Q: The target is transcription-repair coupling factor: MELKNSFVHHVYFWLKNPESKEDLQKLVEGLQVLSVVKEIKAFHIGKPAPTNREVIDSSYAVSWLNVFETEEDERIYQSHPLHLKFIADYSMLWQKVIVYDSLQF

The starting nanobody is: QVQLVESGGGLVQAGGSLRLSCTASGYGFRVYMRAWYRQAPGKERELVAAIYSGGTIIYADSVKGRFTISRDNTKNTVSLQMDSLKPEDTAVYYCNAILTDESERALLNFWGQGTQVTVSS

Co-folded model of the target and the binder:
Amino acid sequence: MELKNSFVHHVYFWLKNPESKEDLQKLVEGLQVLSVVKEIKAFHIGKPAPTNREVIDSSYAVSWLNVFETEEDERIYQSHPLHLKFIADYSMLWQKVIVYDSLQF
Amino acid sequence: QVQLVESGGGLVQAGGSLRLSCTASGYGFRVYMRAWYRQAPGKERELVAAIYSGGTIIYADSVKGRFTISRDNTKNTVSLQMDSLKPEDTAVYYCNAILTDESERALLNFWGQGTQVTVSS
Repeated sequence: MELKNSFVHHVYFWLKNPESKEDLQKLVEGLQVLSVVKEIKAFHIGKPAPTNREVIDSSYAVSWLNVFETEEDERIYQSHPLHLKFIADYSMLWQKVIVYDSLQF
Repeated sequence: QVQLVESGGGLVQAGGSLRLSCTASGYGFRVYMRAWYRQAPGKERELVAAIYSGGTIIYADSVKGRFTISRDNTKNTVSLQMDSLKPEDTAVYYCNAILTDESERALLNFWGQGTQVTVSS
């Protein structure tokens, strides 16, 4: 089923301490709280799948996929108090974050 | 390479004031967030205050009305004015920056080494 009328905001996190199961758990819990932001139409919190083709980058710790109806809804999310609090409370866990934003053709 | 240099910690009597300062050096980055965190003995590191690039400020409830975060973007400096200090404010204070790296197109997280603040009764 095709996603329609969508803005996809996909975030990958690298942990400061990649071997820390505790830090991983904390980050996932923070994202679960963040997922209640009403502008988020759908979301997925994931880990690298057990796949190993050369084109696969499995070096990240957590994948945070968000679907918004519009680009404006994503902007509301970015300034949302829950999003700002998530950054402030959990950013000590990560070393790097990469973001891919995409619009429907 | 980005470096964060903190200053201003020390010993102070309860009710007194201190001002912490943290300067970021480096090129090719834009600021997303600057923040102060603290860690008391036997406790987890906790947010004290954060200021986002758009100007939004967040304070921990325990410091609201007593602490003020401010920034000088031309000097890449973030400061924390700490007034009406209490013994409970005793901790190591860490400067934090989340920066956008134009060359890697990523958000990167940087920390200072920490500065001790001790508030005596």

A: All structures and binding outcomes here are computed predictions, not measurements.

Q: Numbering each chain sequentially, what about lysine in place of the nanobody's Met33 and threonine in place of its Leu107?

A: Met33 in CDR1 grazes target Ile87, Ala88 and Ser91, while Leu107 in CDR3 forms a backbone-to-backbone hydrogen bond with target Val97. The design ranks far worse than its parent, the best design so far. No reliable pose emerges, though burying lysine's charge may be costly.

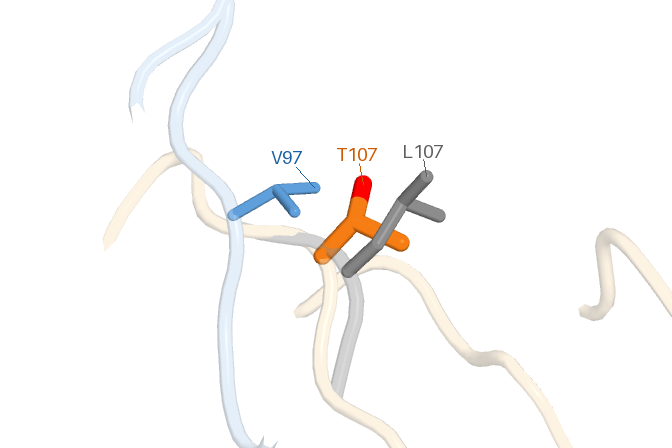
Threonine in place of Leu107 beside target Val97, with the old side chain gray, the new orange and target residues blue. In every panel, a dashed line is a polar contact in that particular model; the text follows the consensus of the predictions, so the two can differ.

Q: And aspartate in place of Ile58, with histidine in place of Ile98?

A: Ile58 in CDR2 rests against target Leu84; the nanobody's Ile98, in CDR3, brushes target Ile87, Ser91 and Trp94. The predicted effect is strongly negative. The pose is uncertain, but polar groups plausibly suit these mostly hydrophobic neighbors poorly.

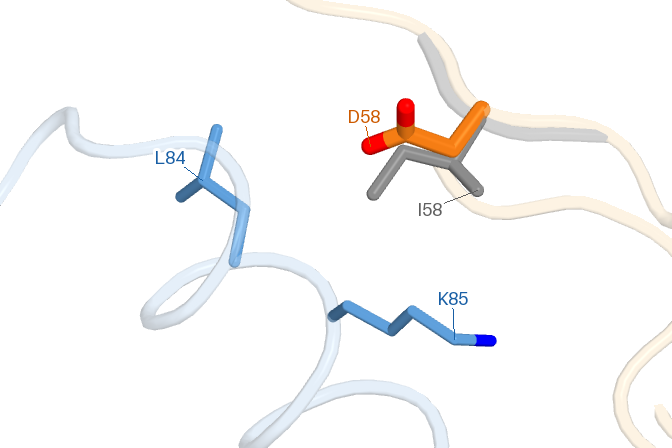
Aspartate in place of Ile58, overlaid on the parent's pose, near target Leu84 and Lys85.

Q: What about histidine in place of Asn96 and lysine in place of Arg105?

A: These CDR3 residues only skim target Ser91 and Ile98, respectively. The pair is expected to reduce affinity. Both light contacts persist, but nanobody Tyr52 loses its hydrogen bond to target Ala88; whether that is the cause is unclear.

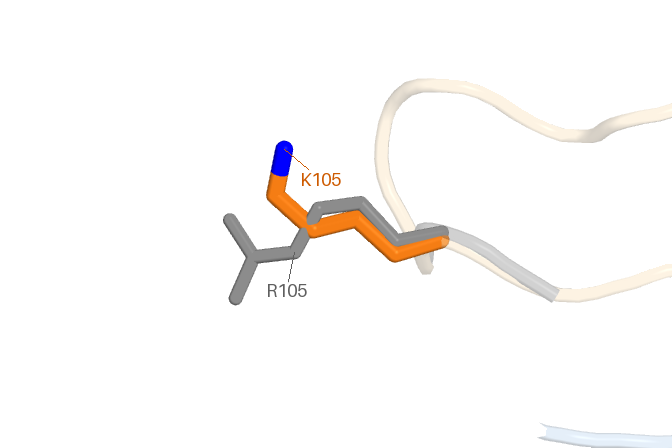
Lysine in place of Arg105, with no target residue close enough to draw.

Q: How about phenylalanine in place of Tyr52 and leucine in place of Ile98?

A: Tyr52 in CDR2 lies against target Leu84 and Ile87 and hydrogen-bonds to the backbone of Leu84 and Ala88; nanobody Ile98 makes only glancing contacts. This design ranks better and becomes the parent. Phe52 keeps the packing without the hydrogen bonds, Leu98 meets target Ser91, and nanobody Leu107 settles against target Val97. Closer packing may explain the gain, though neither replacement is isolated.

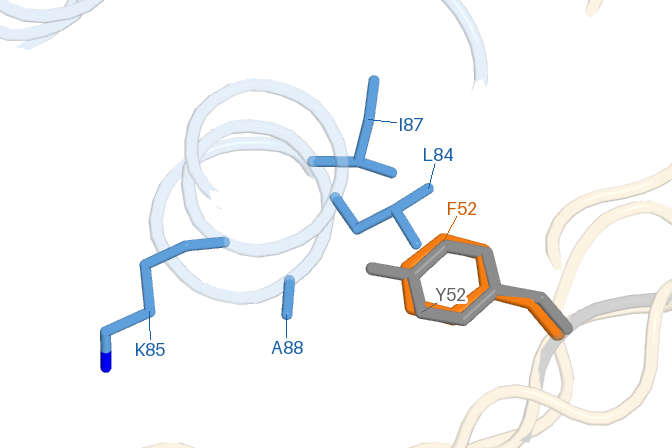
Phenylalanine in place of Tyr52, with target Leu84, Lys85, Ile87 and Ala88.

Q: What does valine in place of Phe52 do?

A: The ring covers Leu84 and Ile87 on a target helix. Replacing it is predicted to weaken binding greatly. There is no dependable pose; valine is probably too short to cover that patch.

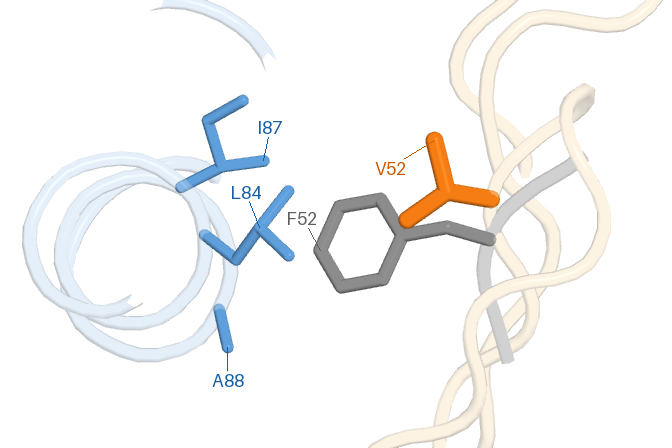
Valine in place of Phe52, with target Leu84, Ile87 and Ala88.

Q: And asparagine in place of Tyr32, with glutamate in place of Leu98?

A: Tyr32 in CDR1 leans on target Ile87, and Leu98 on target Ser91. The design ranks much worse. Asn32 scarcely reaches Ile87, while Glu98 hydrogen-bonds to target Trp94. Lost ring contact or a buried charge may outweigh that bond and some added packing elsewhere.

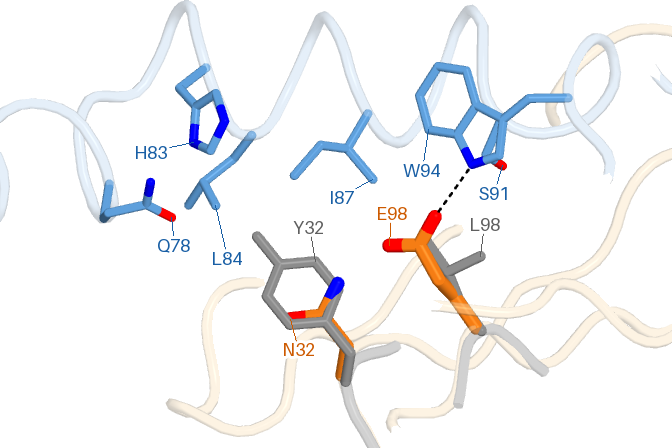
Glutamate in place of Leu98 and asparagine in place of Tyr32, near target Ile87, Ser91 and Trp94.

Q: What about glycine in place of Ala106?

A: Ala106 in CDR3 sits against Lys96 and Ile98 of a target strand. The predicted effect is negative. Glycine only brushes target Val97 and Ile98, and nanobody Leu107 loses its packing against Val97. Alanine's methyl likely supplies contact and steadies the loop.

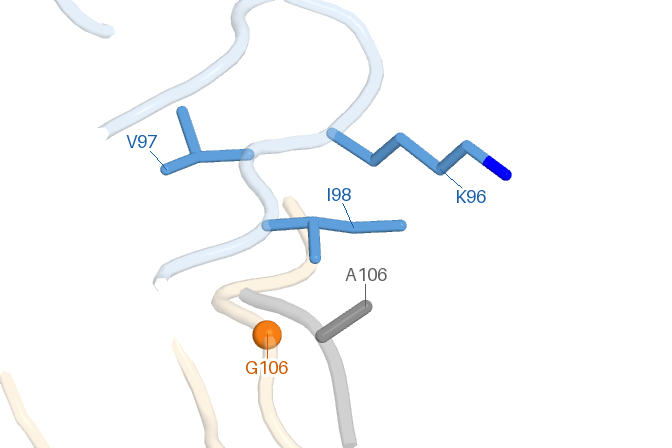
Glycine in place of Ala106, with target Lys96, Val97 and Ile98.

Q: And valine in place of Leu98?

A: Leu98 presses against target Ser91. Valine is expected to reduce affinity sharply. It hardly reaches Ser91, nanobody Ala106 loses its packing against target Lys96, and nanobody Asn109 loses its bond to target Trp94. The shorter side chain seems to unsettle CDR3.

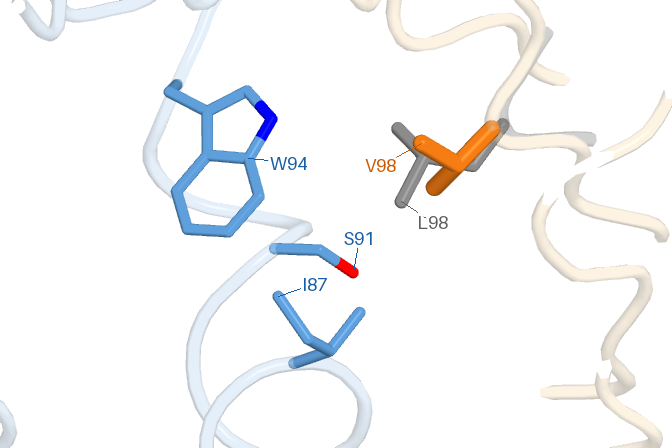
Valine in place of Leu98, with target Ile87, Ser91 and Trp94.

Q: How does alanine in place of Phe52 fare?

A: Phe52 spans target Leu84 and Ile87. Alanine ranks far worse. No pose is trustworthy, and a lone methyl presumably leaves a gap over the helix.

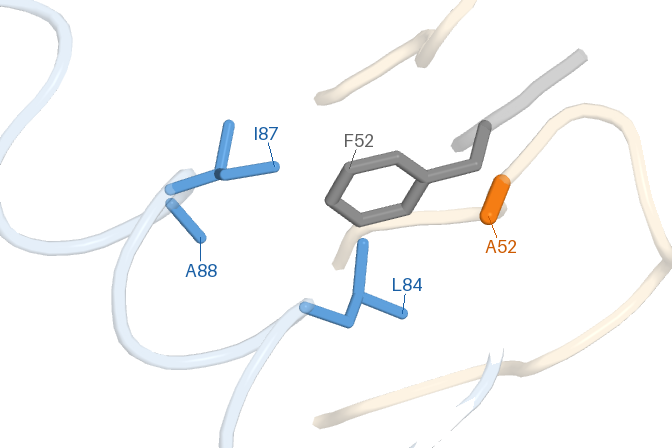
Alanine in place of Phe52, with target Leu84, Ile87 and Ala88.

Q: And methionine in place of Phe52?

A: This exchanges the ring on target Leu84 and Ile87 for a flexible chain. Binding is predicted to weaken considerably. Methionine keeps both contacts, so those alone don't explain it; a flat, rigid shape may matter.

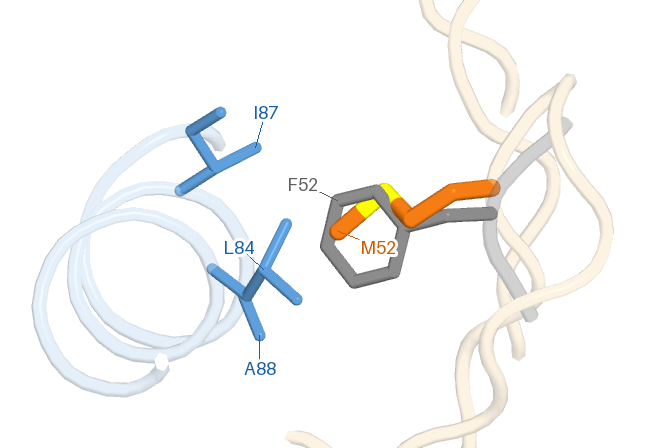
Methionine in place of Phe52, with target Leu84, Ile87 and Ala88.

Q: What about phenylalanine in place of Leu98?

A: Leucine's one firm contact is target Ser91. The replacement is expected to enhance affinity and is carried forward. Phe98 reaches target Ile87, Trp94 and Val97, apparently filling a hydrophobic hollow between helix and strand. Nanobody Met33 and Ile58 gain packing against the helix, although its Tyr37 loses a hydrogen bond to target Ser91 and its Leu107 loses packing against Val97.

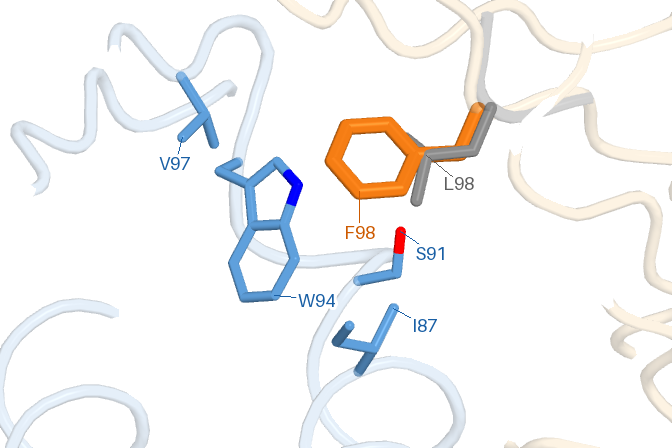
Phenylalanine in place of Leu98, with target Ile87, Ser91, Trp94 and Val97.

Q: And serine in place of Asp101?

A: Asp101 in CDR3 has no lasting contact with the target. The predicted effect is positive, making this the new parent. Serine has no lasting contact either, so contacts don't explain the gain.

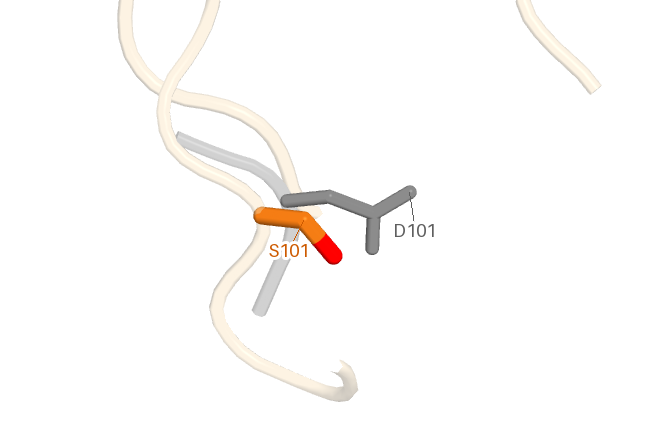
Serine in place of Asp101, with no target residue close enough to draw.

Q: What about tyrosine in place of Phe29 and alanine in place of Asn109?

A: Phe29 in CDR1 makes no consistent target contact. Asn109 in CDR3 hydrogen-bonds to target Ser91 and the backbone of Ser91 and Trp94, and lies against target Gln95, pairing backbones with it. The design ranks much worse. It has no reliable pose, plausibly because alanine cannot make asparagine's side-chain bonds, though Tyr29 may contribute.

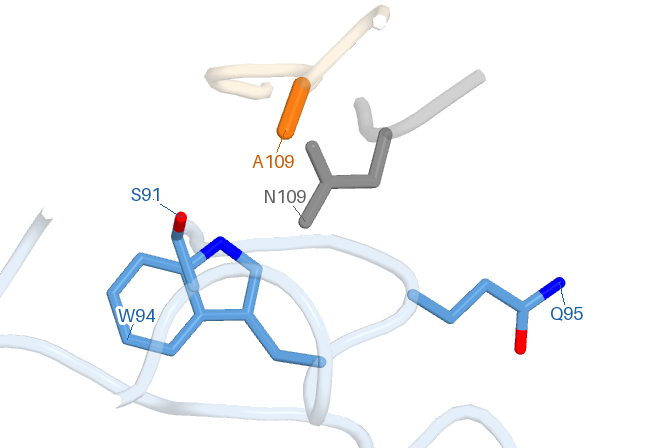
Alanine in place of Asn109, with target Ser91, Trp94 and Gln95.

Q: And tyrosine in place of Phe98?

A: Phe98 nestles among target Ile87, Trp94 and Val97. Adding a hydroxyl is predicted to weaken binding markedly. Tyrosine hydrogen-bonds to Trp94 but loses Val97, and nanobody Asn109 loses a bond to target Ser91. The hydroxyl may force the ring into a poorer fit.

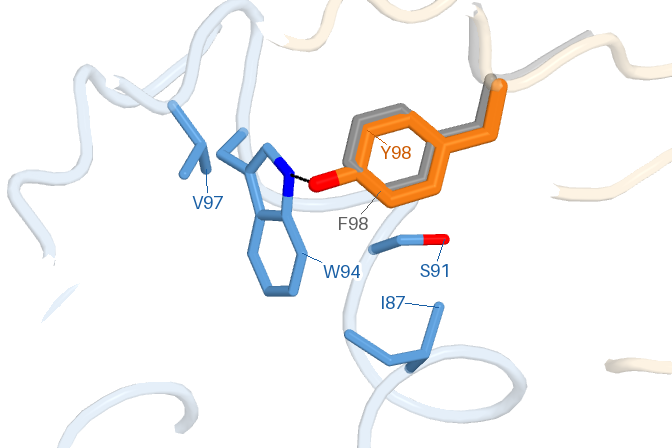
Tyrosine in place of Phe98, with target Ile87, Ser91, Trp94 and Val97.

Q: How about methionine in place of Asn96 and asparagine in place of Leu107?

A: Asn96 grazes target Ser91, and Leu107 pairs backbones with target Val97. The predicted effect is strongly negative. Both contacts survive and the framework gains others, but nanobody Phe98 loses Val97 and Asn109 loses a bond to Ser91. Either replacement might disturb CDR3's fit.

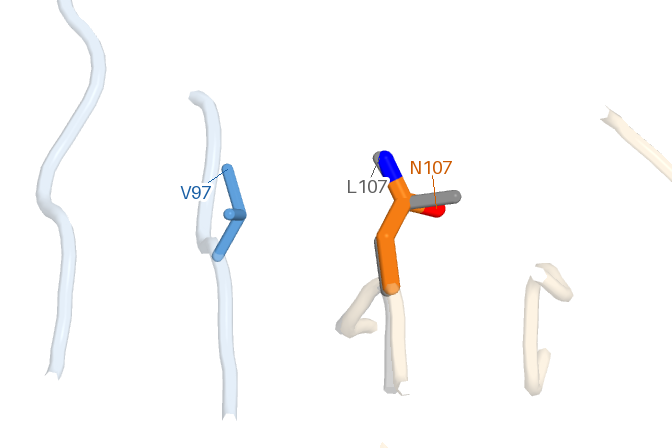
Asparagine in place of Leu107, beside target Val97.

Q: And phenylalanine in place of Tyr32, with methionine in place of Phe98?

A: Both original rings touch target Ile87, and Phe98 also meets Trp94 and Val97. The pair is expected to reduce affinity greatly. Phe32 keeps its contact, but Met98 trades Val97 for target Ser91, and nanobody Met33 loses its helix packing. Losing the ring at 98 is a plausible but unisolated cause.

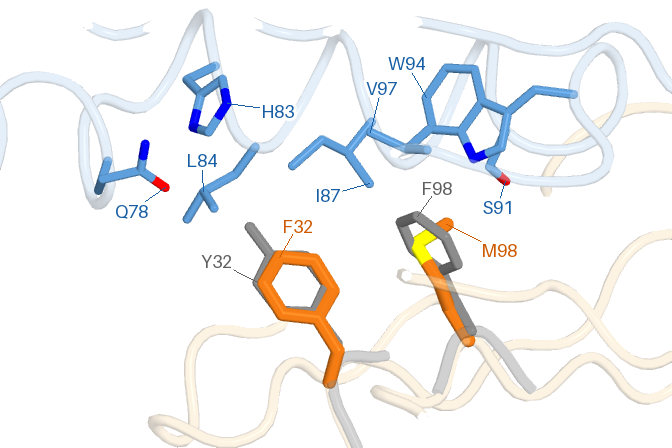
Methionine in place of Phe98 and phenylalanine in place of Tyr32, near target Ile87, Ser91, Trp94 and Val97.

Q: What does valine in place of Ala106 do?

A: Ala106 rests on target Lys96. Valine ranks far worse. No convincing pose results; its branched side chain may crowd the strand.

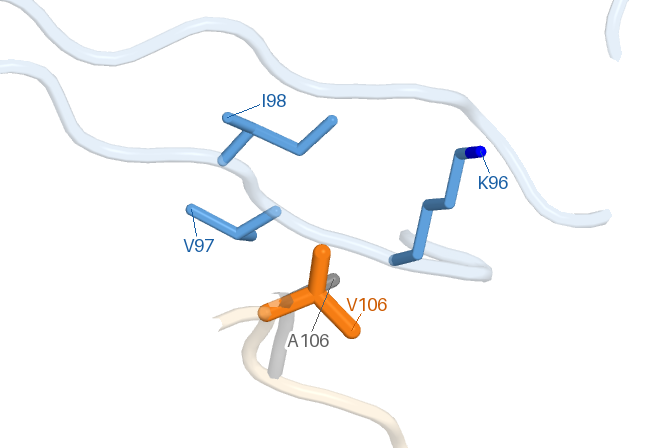
Valine in place of Ala106, with target Lys96, Val97 and Ile98.

Q: And glutamine in place of Ile58?

A: Ile58 contacts target Leu84. Glutamine is predicted to weaken binding substantially. The pose is unresolved, but an amide is probably a poor partner for leucine.

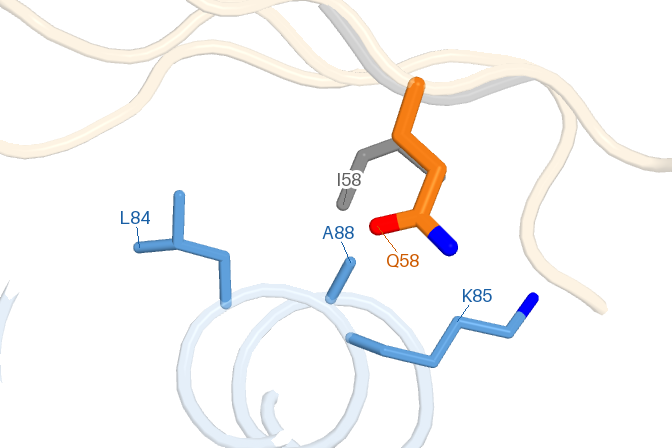
Glutamine in place of Ile58, overlaid on the parent's pose, near target Leu84, Lys85 and Ala88.

Q: What about valine in place of Phe52 in the current parent?

A: Phe52 still covers target Leu84 and Ile87. The design again ranks far worse, with no reliable pose, suggesting that the CDR3 gains cannot compensate for this ring.

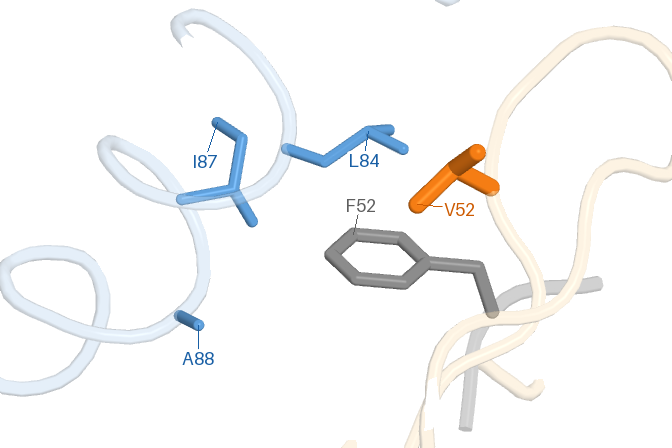
Valine in place of Phe52, beside target Leu84, Ile87 and Ala88.

Q: Which design ranks best overall?

A: The one carrying Phe52, Phe98 and Ser101 ranks far better than the start and has a confidently predicted interface: QVQLVESGGGLVQAGGSLRLSCTASGYGFRVYMRAWYRQAPGKERELVAAIFSGGTIIYADSVKGRFTISRDNTKNTVSLQMDSLKPEDTAVYYCNAFLTSESERALLNFWGQGTQVTVSS

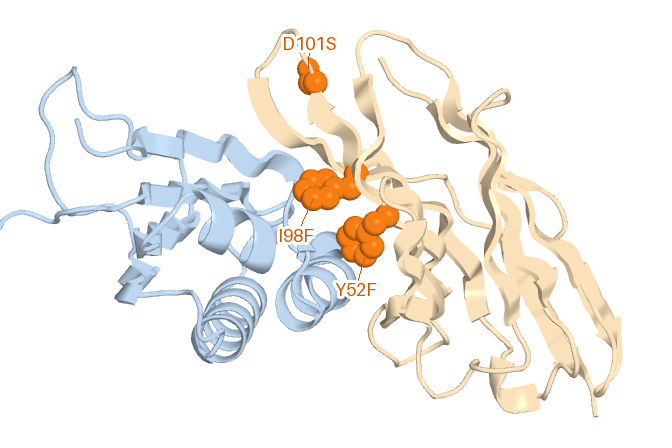
The final complex, with the target pale blue, the nanobody pale orange and side chains that differ from the start as orange spheres.

Q: What does this target want from a binder?

A: The predictions favor hydrophobic cover for the target helix around Leu84, Ile87 and Ala88, supplied by nanobody Phe52 and Ile58, with Tyr32 and Met33 alongside. At nanobody position 98, they favor phenylalanine reaching target Ile87, Trp94 and Val97. Along the target strand, they favor keeping CDR3's small Ala106 and probably Leu107 and the hydrogen-bonding Asn109, though those two change only in paired replacements.

They disfavor small or flexible side chains at nanobody position 52, polar ones at 58, valine or tyrosine at 98, and glycine or valine at 106. At 52 and 98, a well-fitting nonpolar ring appears to be worth more than an extra hydrogen bond.